# Fitting a helical minibinder to an archaeal phospholipase C/D domain protein

A surface rich in methionine, leucine, isoleucine and phenylalanine poses a problem of shape: a binder must cover the nonpolar side chains without crowding them, while keeping its own charges hydrated or paired. The target here, an archaeal phospholipase C/D domain-containing protein, presented such a surface to a 71-residue minibinder. All structures and binding effects below came from computation, not experiment.

Target sequence: MKEITHKGLARLVGLYGSHAIDSNDLQILESSSVEPDEKNREDLGKGMFEAIMTSIGWFADHTAKAKELSIQYINKASEAYNSGDHSWSRWLGWSFHFITDWATPYHSLKSMYRYISDSKSDKSNKGAANDDGFFLNFLKGVSGLLKFKVDHDKFEVICEERWQQDEPIIKDNFIKFKHNRMSFVDLEIFNEMMDELQVKCENLLLDWIINCTDQEFAQYMTDIAILMDAACCIVLG

Starting binder sequence: MESEDELEFLESMSDKELQKLGKLIDKYVDKAYKFYKKEDPIDDEELFIIAYITVIVVVDKERKKEEKKKK

Backbone model:
């Protein structure tokens, strides 16, 4: 997701969720929701292998580890809140970031494998006989991986545009469908809700976001905002 | 813009240049795979991440090397 979408979701939840968050904490919540992406690595002076290994770590946090990190930052926010530490809204914003990443279909295993499988062909065996076999058809795999990156980038651009166009519809839909009884949510329930969110989102790829209705897009954003509201309820009680 | 630049870079390459690039990518995928395999068995998601990121980083660095030659 891009900056406007991350901040927009955080603002939506802070204003219209189960806990009204005051203007100072809301500003921190919004700004912190994009901080995990702002930790840019400098590639100047890095060799090829170091750059690869650093980038693998950063990407894994935003994909494979996103649910785990969202829970870790809910815990960090809860500890800060309960001790009167004003950093609670910052760590809650970090949790929001990883909830959004988790709901991005291009961060799920199924979507990643679709692009590899679709790019395979029988003629792509050049050099594969010399491999230990884990990337048979690697030249076709390169084409599929670059297409995955292109489609992921396009998805995020379109999502950002649709957020800006549909914001009033998203707000009304969130208010309609949010849970009024989030006081029963704990981390075990949150973990289950996150798994259900990923299943809902894993097939909402580039073709879907291009062709979906405004109401369908609003429901996608609402499903994410409901998880963010659950995180708020865990932290703020 | 950056994604289209990478595709344009690949499209500008000769077959010989693409084979050299493919060997370079394969070398670093194998190196990263062997590094992570020493700790634990690698699942399918970890393998995808290794392959994906290696391609992106290698293609970007090779494209930037060619841009410096043009300056």
């Amino acid at each position: 997701m891009k900056e406007i979408t991350h901040k927009g979701l955080a603002r939506l939840v802070g204003l219209y969720g189960s806990h009204a968050i005051d203007s100072n904490d809301l500003q921190i919540l919004e700004s912190s929701s994009v901080e995990p992406d702002e930790k840019n690595r400098e590639d100047l002076g890095k060799g090829m292998f170091e750059a690869i290994m650093t980038s693998i770590g950063w990407f894994a946090d935003h994909t494979a580890k996103a649910k785990e990190l969202s829970i870790q930052y809910i815990n960090k926010a809860s500890e800060a809140y309960n001790s009167g530490d004003h950093s609670w809204s910052r760590w809650l914003g970090w949790s929001f970031h990883f909830i959004t990443d988790w709901a991005t279909p291009y961060h799920s295993l199924k979507s990643m494998y679709r692009y590899i499988s679709d790019s395979k062909s029988d003629k792509s065996n050049k050099g594969a006989a010399n491999d230990d076999g884990f990337f048979l058809n690697f030249l076709k795999g390169v084409s599929g991986l670059l297409k995955f990156k292109v489609d992921h980038d396009k998805f995020e651009v379109i999502c950002e545009e649709r957020w800006q166009q549909d914001e009033p519809i998203i707000k009304d839909n969130f208010i309609k469908f949010k849970h009024n009884r989030m006081s029963f949510v704990d981390l075990e329930i949150f973990n289950e809700m996150m798994d259900e969110l990923q299943v809902k989102c894993e097939n909402l790829l580039l073709d879907w976001i291009i062709n979906c209705t405004d109401q369908e897009f609003a429901q996608y954003m609402t499903d994410i905002a409901i998880l963010m509201d659950a995180a708020c309820c865990i932290v703020l009680g | 813009m950056e994604s289209e630049d990478e595709l344009e870079f690949l499209e500008s390459m000769s077959d010989k240049e693409l084979q050299k690039l493919g060997k370079l990518i394969d070398k670093y995928v194998d190196k990263a795979y062997k590094f992570y395999k020493k700790e634990d068995p690698i699942d399918d998601e970890e393998l995808f991440i290794i392959a994906y990121i290696t391609v992106i980083v290698v293609v970007d660095k090779e494209r930037k090397k060619e841009e410096k030659k043009k300056k």

In the starting model, binder helix 3 lay across the middle of the site. Helix 1 met target Leu146, Lys149 and Val150, while helix 2 met target Met48, Phe49 and Met53. Each variant was built on the current lead, initially this design, and compared with it.

## Helix 2 and the central helix

With Q19R and K31R, the complex seemed just as tightly bound in the prediction. Binder Gln19 had no steady partner, whereas arginine reached target Phe135. Binder Arg31 lay against target Phe49 as lysine had, both residues offering an aliphatic stem to the ring. Neither edit was kept.

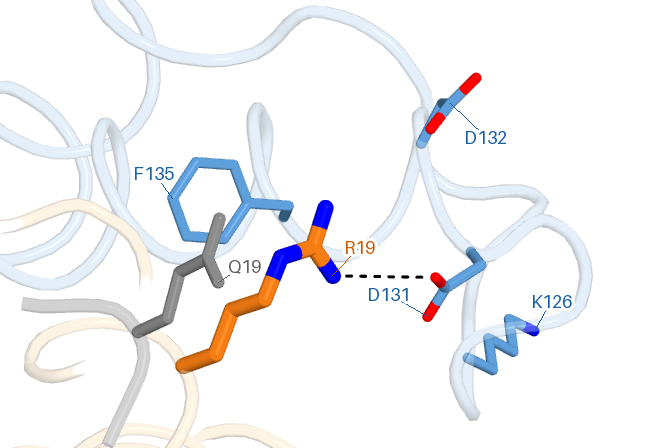
Q19R near target Asp132 and Phe135, with the old side chain gray, the new one orange and target residues blue. Here and below, any dashes link polar atoms that lie close in one sampled model; a bond that most other predictions lack is treated as absent in the text.

The model suggested that F48L and I53V left affinity where it was. On binder helix 3, Phe48 had touched target Met112, Ile116 and Leu145, and leucine shifted to Leu109, Met112 and Tyr113. Binder Val53 retained isoleucine's partners, target Ser55, Ile56 and Phe59. Smaller nonpolar residues apparently sufficed, but the lead was unchanged.

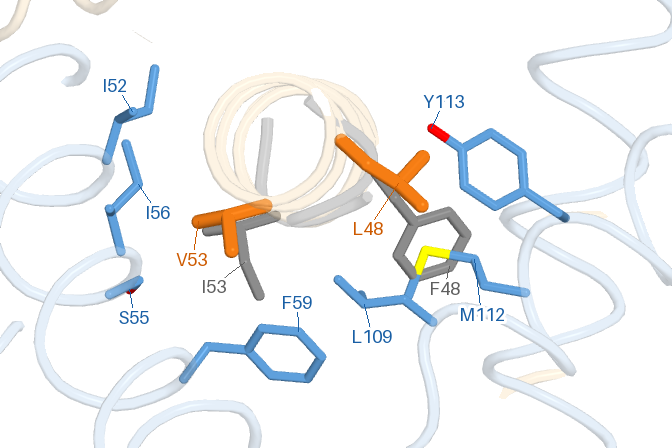
F48L and I53V with target Ile56, Phe59, Leu109, Met112 and Tyr113.

A variant combining Q19R and F48L was likely on par with the current lead in computed binding. Binder Arg19 again found target Phe135, and binder Leu48 made the same shift toward target Leu109 and Tyr113. Binder Ile49 and Tyr52 added contacts with target Leu109 and Met112, respectively. These extra contacts brought no evident advantage, and the variant was set aside.

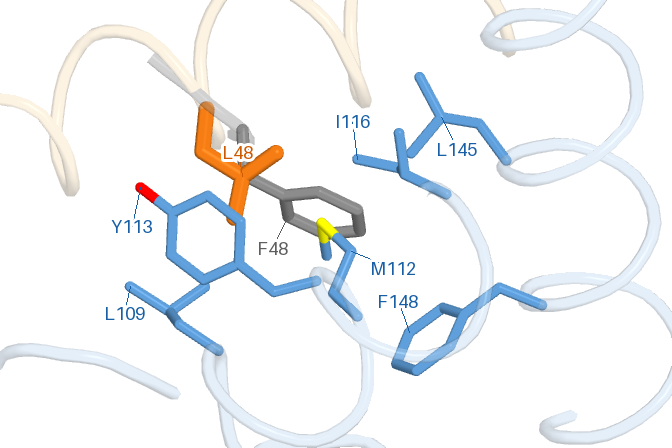
F48L among target Leu109, Met112, Tyr113 and Ile116.

The Y28V and A32M variant was predicted to be far less able to bind the target. On binder helix 2, Tyr28 had spanned target Met48, Phe49 and Ile52, but valine only grazed Met48 and Ile52. Binder Met32 reached Phe49 and Ile52 more fully than alanine had, while binder Tyr36 lost target Met53. Lost reach, crowding by methionine or the poor helix propensity of valine could each have contributed. The pair was rejected.

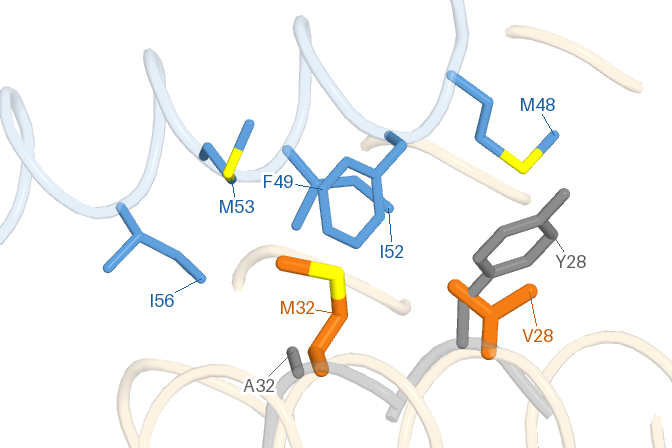
Y28V and A32M beside target Met48, Phe49, Ile52 and Met53.

Introducing L47M and A51Q into binder helix 3 sharply decreased its predicted affinity, and the edits were dropped. Binder Leu47 had no steady target contact, and binder Ala51 only brushed target Leu145. The variant could not be placed reliably on the target, so contacts could not explain the result. A longer, polar glutamine may have fitted badly into the space alanine occupied.

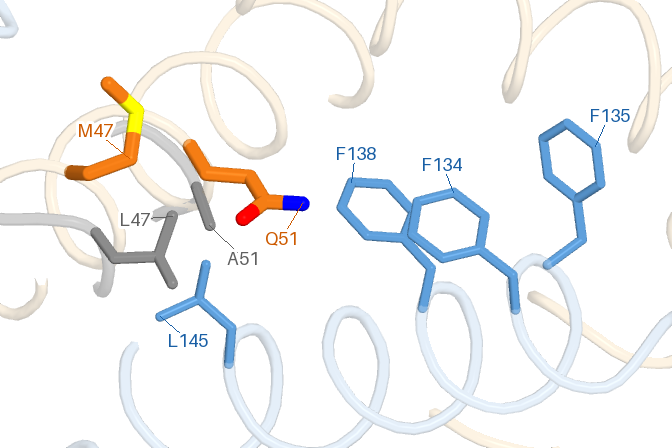
L47M and A51Q with target Phe134, Phe135, Phe138 and Leu145.

In the presence of F35D and L47P, modelled binding appeared diminished. Binder Phe35 had covered target Met53, whereas aspartate put a charge beside target Phe49. Position 47 still had no steady partner, yet neighboring binder Phe48 lost target Met112 and Leu145. Proline lacks a backbone amide hydrogen and may have distorted helix 3, though the charge was also suspect. Both edits were discarded.

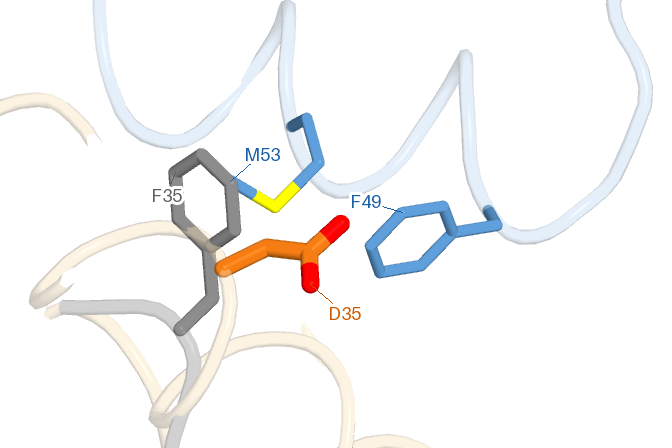
F35D beside target Phe49 and Met53.

With F48R and I56L, the predicted complex seemed much more loosely bound. Binder Arg48 touched only target Tyr113, giving up the nonpolar contacts of phenylalanine. Binder Leu56 met target Leu145 in place of Lys149, and binder Tyr52 lost target Phe148. The cost of bringing a charge into a hydrophobic patch was a plausible cause, but the two rejected edits were not tested separately.

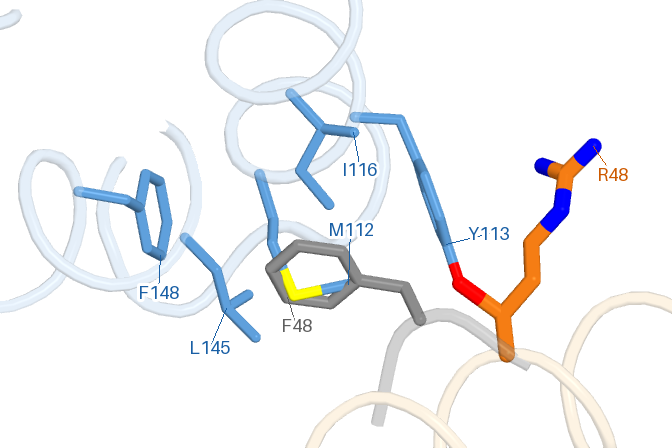
F48R with target Met112, Tyr113, Ile116 and Leu145.

The model suggested that Y28S and E45T left affinity lower than before. Binder Ser28 retained only a glancing contact with target Ile52, uncovering Met48 and Phe49. Near the start of binder helix 3, Thr45 kept target Leu109 but lost Ala64, and it lacked glutamate's charge. As with valine, a short residue at position 28 accompanied a loss. The starting design remained the lead.

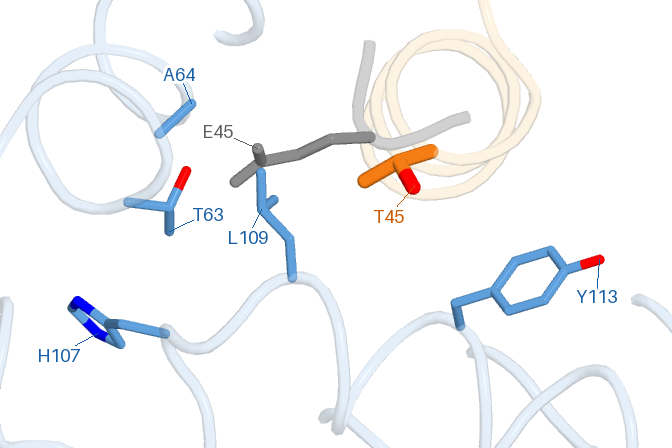
E45T near target Ala64, Leu109 and Tyr113.

## Helix 1, the aromatic patch and the start of helix 3

The variant carrying L10F and D26M was likely a tighter binder, according to the calculation. On binder helix 1, Leu10 had touched only target Leu146, but phenylalanine also covered Leu139, Val142 and Ser143. On helix 2, Asp26 had no steady partner, while methionine reached target Phe138. Binder Leu7, Ile25 and Val59 also gained contacts. Both edits plausibly buried more nonpolar surface, and together they became the current lead.

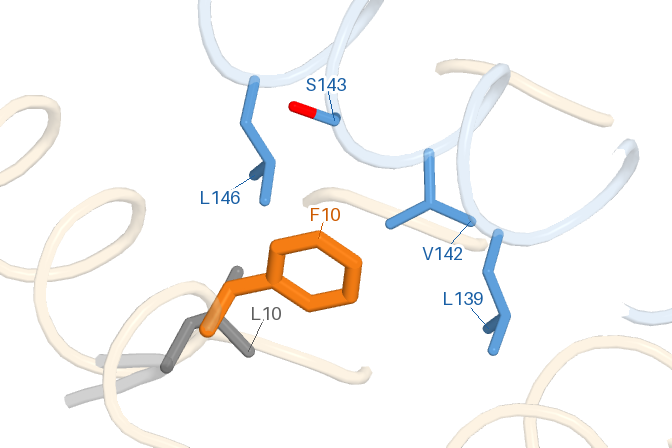
L10F with target Leu139, Val142, Ser143 and Leu146.

The E45P and V59F variant was expected to be much less able to bind. Binder Pro45 scarcely reached target Leu109, which glutamate had contacted, and binder Phe59 touched target Leu146 just as valine had. The recently gained contacts of binder Ile25 and Met26 with target Val142 and Phe138 disappeared. The bulky ring or the rigid proline may have shifted the helices, and neither was retained.

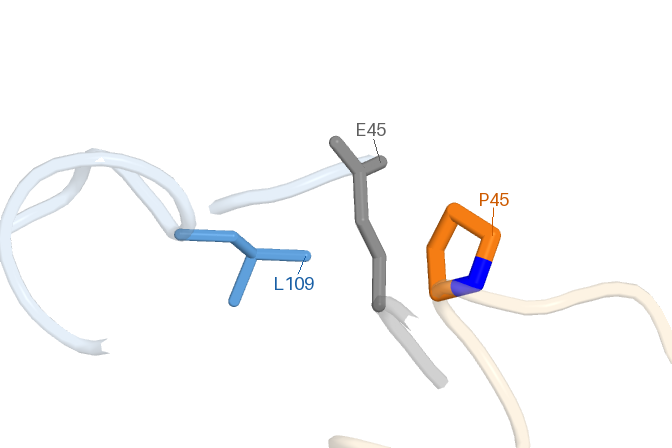
E45P beside target Leu109.

Introducing E45D and F48L increased the binder's predicted affinity. Binder Asp45 kept glutamate's contact with target Leu109 and added a hydrogen bond to Tyr113, as did the backbone of binder Asp44. Binder Phe48 had touched target Tyr113 and Ile116 in this lead, whereas leucine met Leu109, Met112 and Tyr113. The shorter acid may have been better placed for hydrogen bonding. F48L had appeared in two neutral variants, which pointed toward E45D, but those used an earlier lead and did not isolate the cause. Both edits entered the current lead.

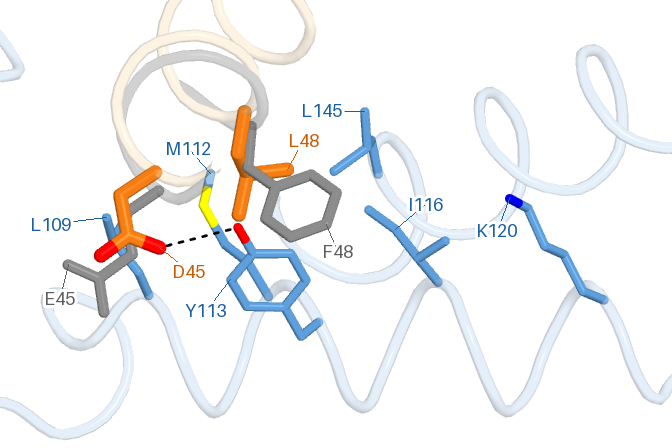
E45D and F48L with target Leu109, Met112 and Tyr113.

## The ends and flanks of the interface

In the presence of K31R and E66A, computed binding appeared unaffected. Binder Arg31 preserved lysine's contact with target Phe49, and binder position 66 had no steady partner as either glutamate or alanine. The interface had little apparent reason to change, and the lead stood.

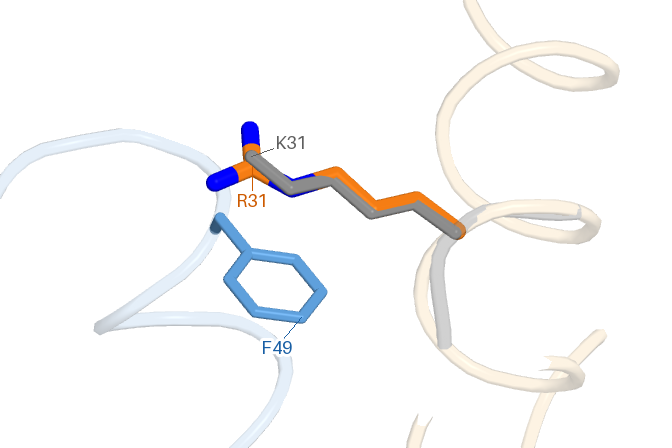
K31R beside target Phe49.

With S14N and V57K, the modelled complex seemed just as tightly bound. Binder position 14, in a loop, made no steady contact before or after. On helix 3, binder Lys57 kept valine's contact with target Ile52 and formed a hydrogen bond to Ser55, but binder Lys61 lost its bond to the backbone of target Lys46. Gain and loss may have cancelled, and the edits were not adopted.

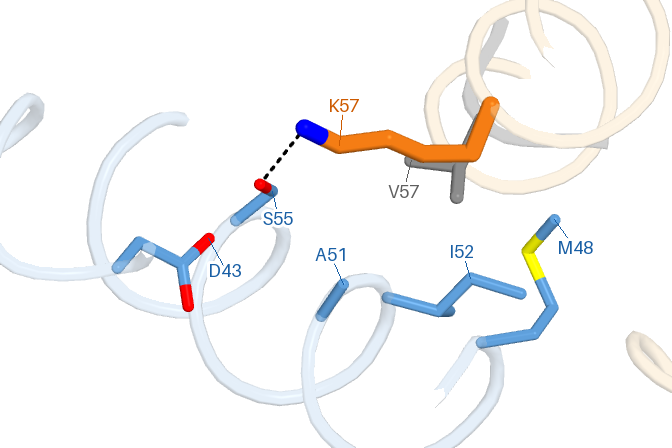
V57K near target Asp43, Ile52 and Ser55.

The model suggested that M1N and F10N left affinity far lower than before. Binder Met1 had rested against target Asp153 and Lys154, while asparagine found no steady partner. Binder Asn10 kept target Leu146 but lost Val142 and Ser143, and binder Leu7 lost target Lys147. This fitted a preference for a large nonpolar residue at position 10, although the terminal edit may have shared the cost. The pair was rejected.

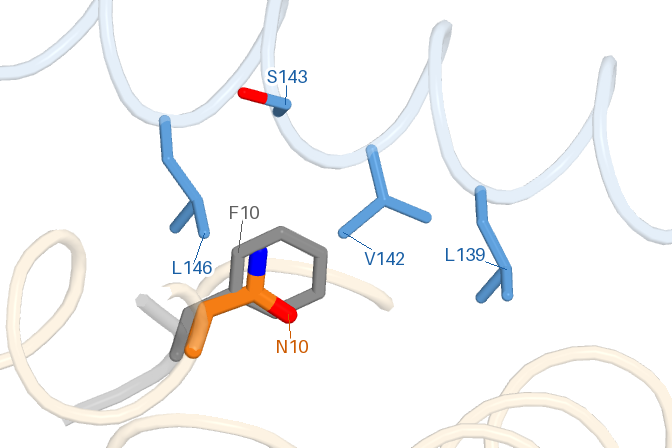
F10N with target Val142, Ser143 and Leu146.

Combining Q19R and V57K gave a binder predicted to be on par with the current lead. Binder Arg19 kept the contact with target Phe135 that glutamine now made, and added a salt bridge to Asp132. Binder Lys57 paired with target Asp43 as well as Ser55, while binder Lys61 again lost its hydrogen bond. Exposed ion pairs often barely repay the cost of displacing water, which may explain the tie. Neither edit was kept.

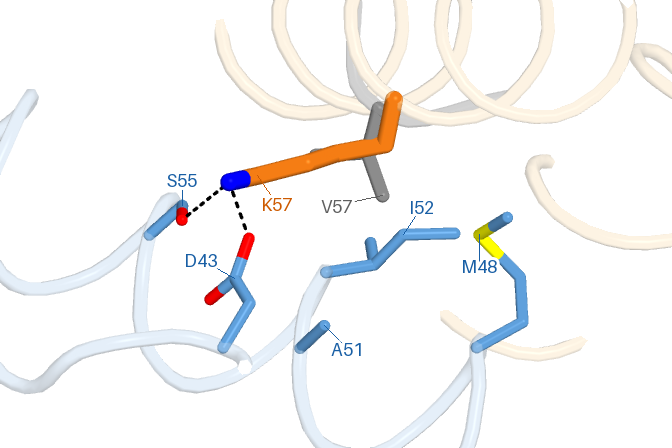
V57K with target Asp43, Ile52 and Ser55.

The K31R and V57K variant was judged by the model to be just as able to bind. Binder Arg31 stayed on target Phe49, and binder Lys57 repeated its bonds to target Asp43 and Ser55, once more with loss of the bond from binder Lys61. Position 57 thus seemed to accept valine or lysine, both touching target Ile52. The lead did not change.

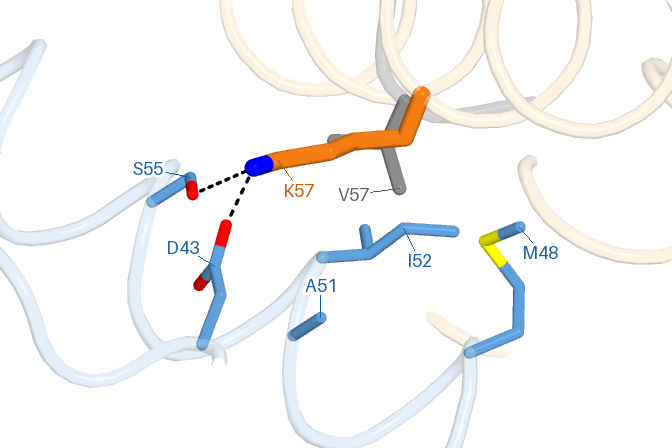
V57K alongside target Asp43, Met48, Ile52 and Ser55.

Introducing Q19R and K31R, this time into the updated lead, left predicted affinity unchanged. The binder arginines touched target Phe135 and Phe49, respectively, like the residues they replaced. The salt bridge to target Asp132 did not recur, suggesting a loosely held interaction. These edits were set aside.

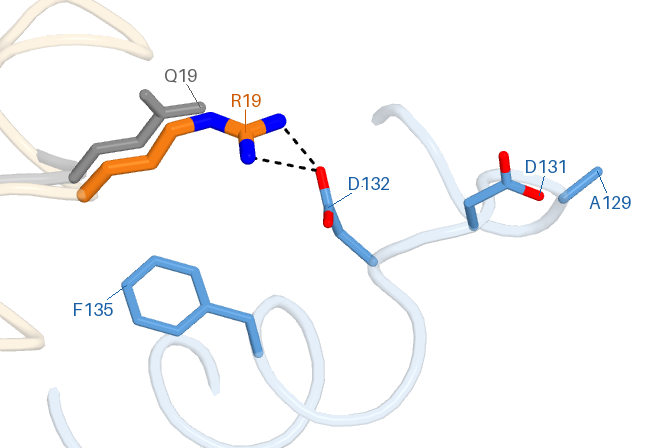
Q19R near target Asp131, Asp132 and Phe135.

In the presence of Y28K and F35M, predicted binding appeared unaffected, and the lead was retained. Binder Lys28 kept target Met48 but lost tyrosine's contacts with Phe49 and Ile52. Binder Met35 covered target Phe49 as well as phenylalanine's partner Met53, although binder Tyr36 lost Met53. An aromatic ring was therefore not essential at either position in this pairing. Lysine's long stem may have supplied reach that valine and serine lacked, with methionine compensating nearby.

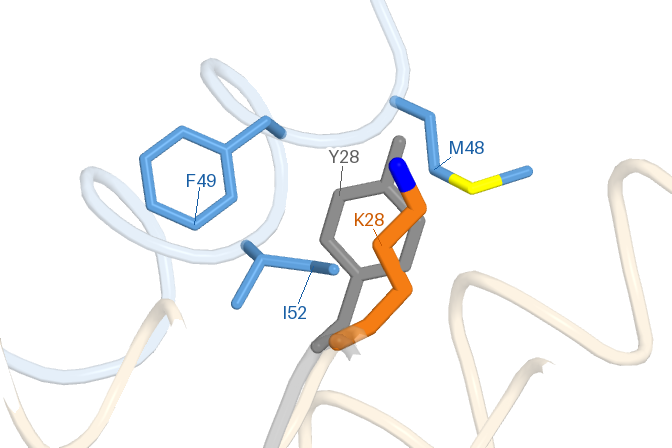
Y28K with target Met48, Phe49 and Ile52.

## The whole interface

The best design carried L10F, D26M, E45D and F48L. It was predicted to bind far better than the starting design, with a confidently modelled interface.

Final binder sequence: MESEDELEFFESMSDKELQKLGKLIMKYVDKAYKFYKKEDPIDDDELLIIAYITVIVVVDKERKKEEKKKK

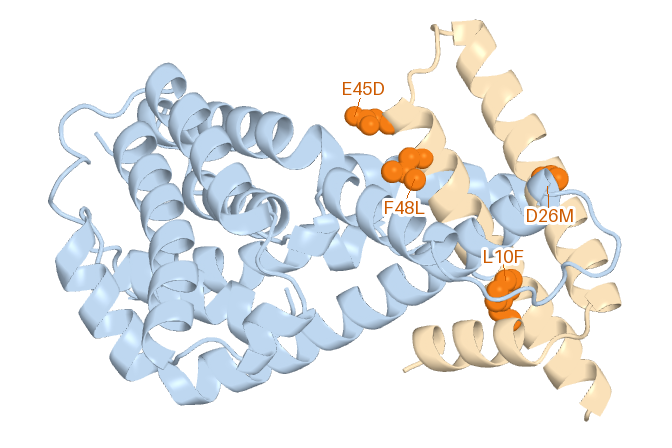
The final complex, with the target pale blue, the binder pale orange and side chains that differ from the start as orange spheres.

The predictions favored broad nonpolar coverage of this target, though paired edits left individual contributions uncertain. Binder Phe10 covered target Val142 and Leu146, and binder Met26 reached target Phe134, Phe135 and Phe138. Along helix 3, position 48 suited leucine or phenylalanine, and Asp45 supplied a hydrogen bond to target Tyr113. Binder Ile49, Tyr52 and Ile53 formed the hydrophobic center around target Phe59, although of these only position 53 was varied. Facing target Met48, Phe49 and Met53, the models favored a long side chain at binder position 28 and a large nonpolar one at 35.

The predictions disfavored variants with short residues at binder position 28, charges at 35 or 48, asparagine at 10, threonine or proline at 45, or replacement of Leu47. Added bulk at positions 32, 51 and 59 also accompanied large computed losses. Basic substitutions at 19, 31 and 57 were tolerated but brought no predicted gain, even when they formed salt bridges.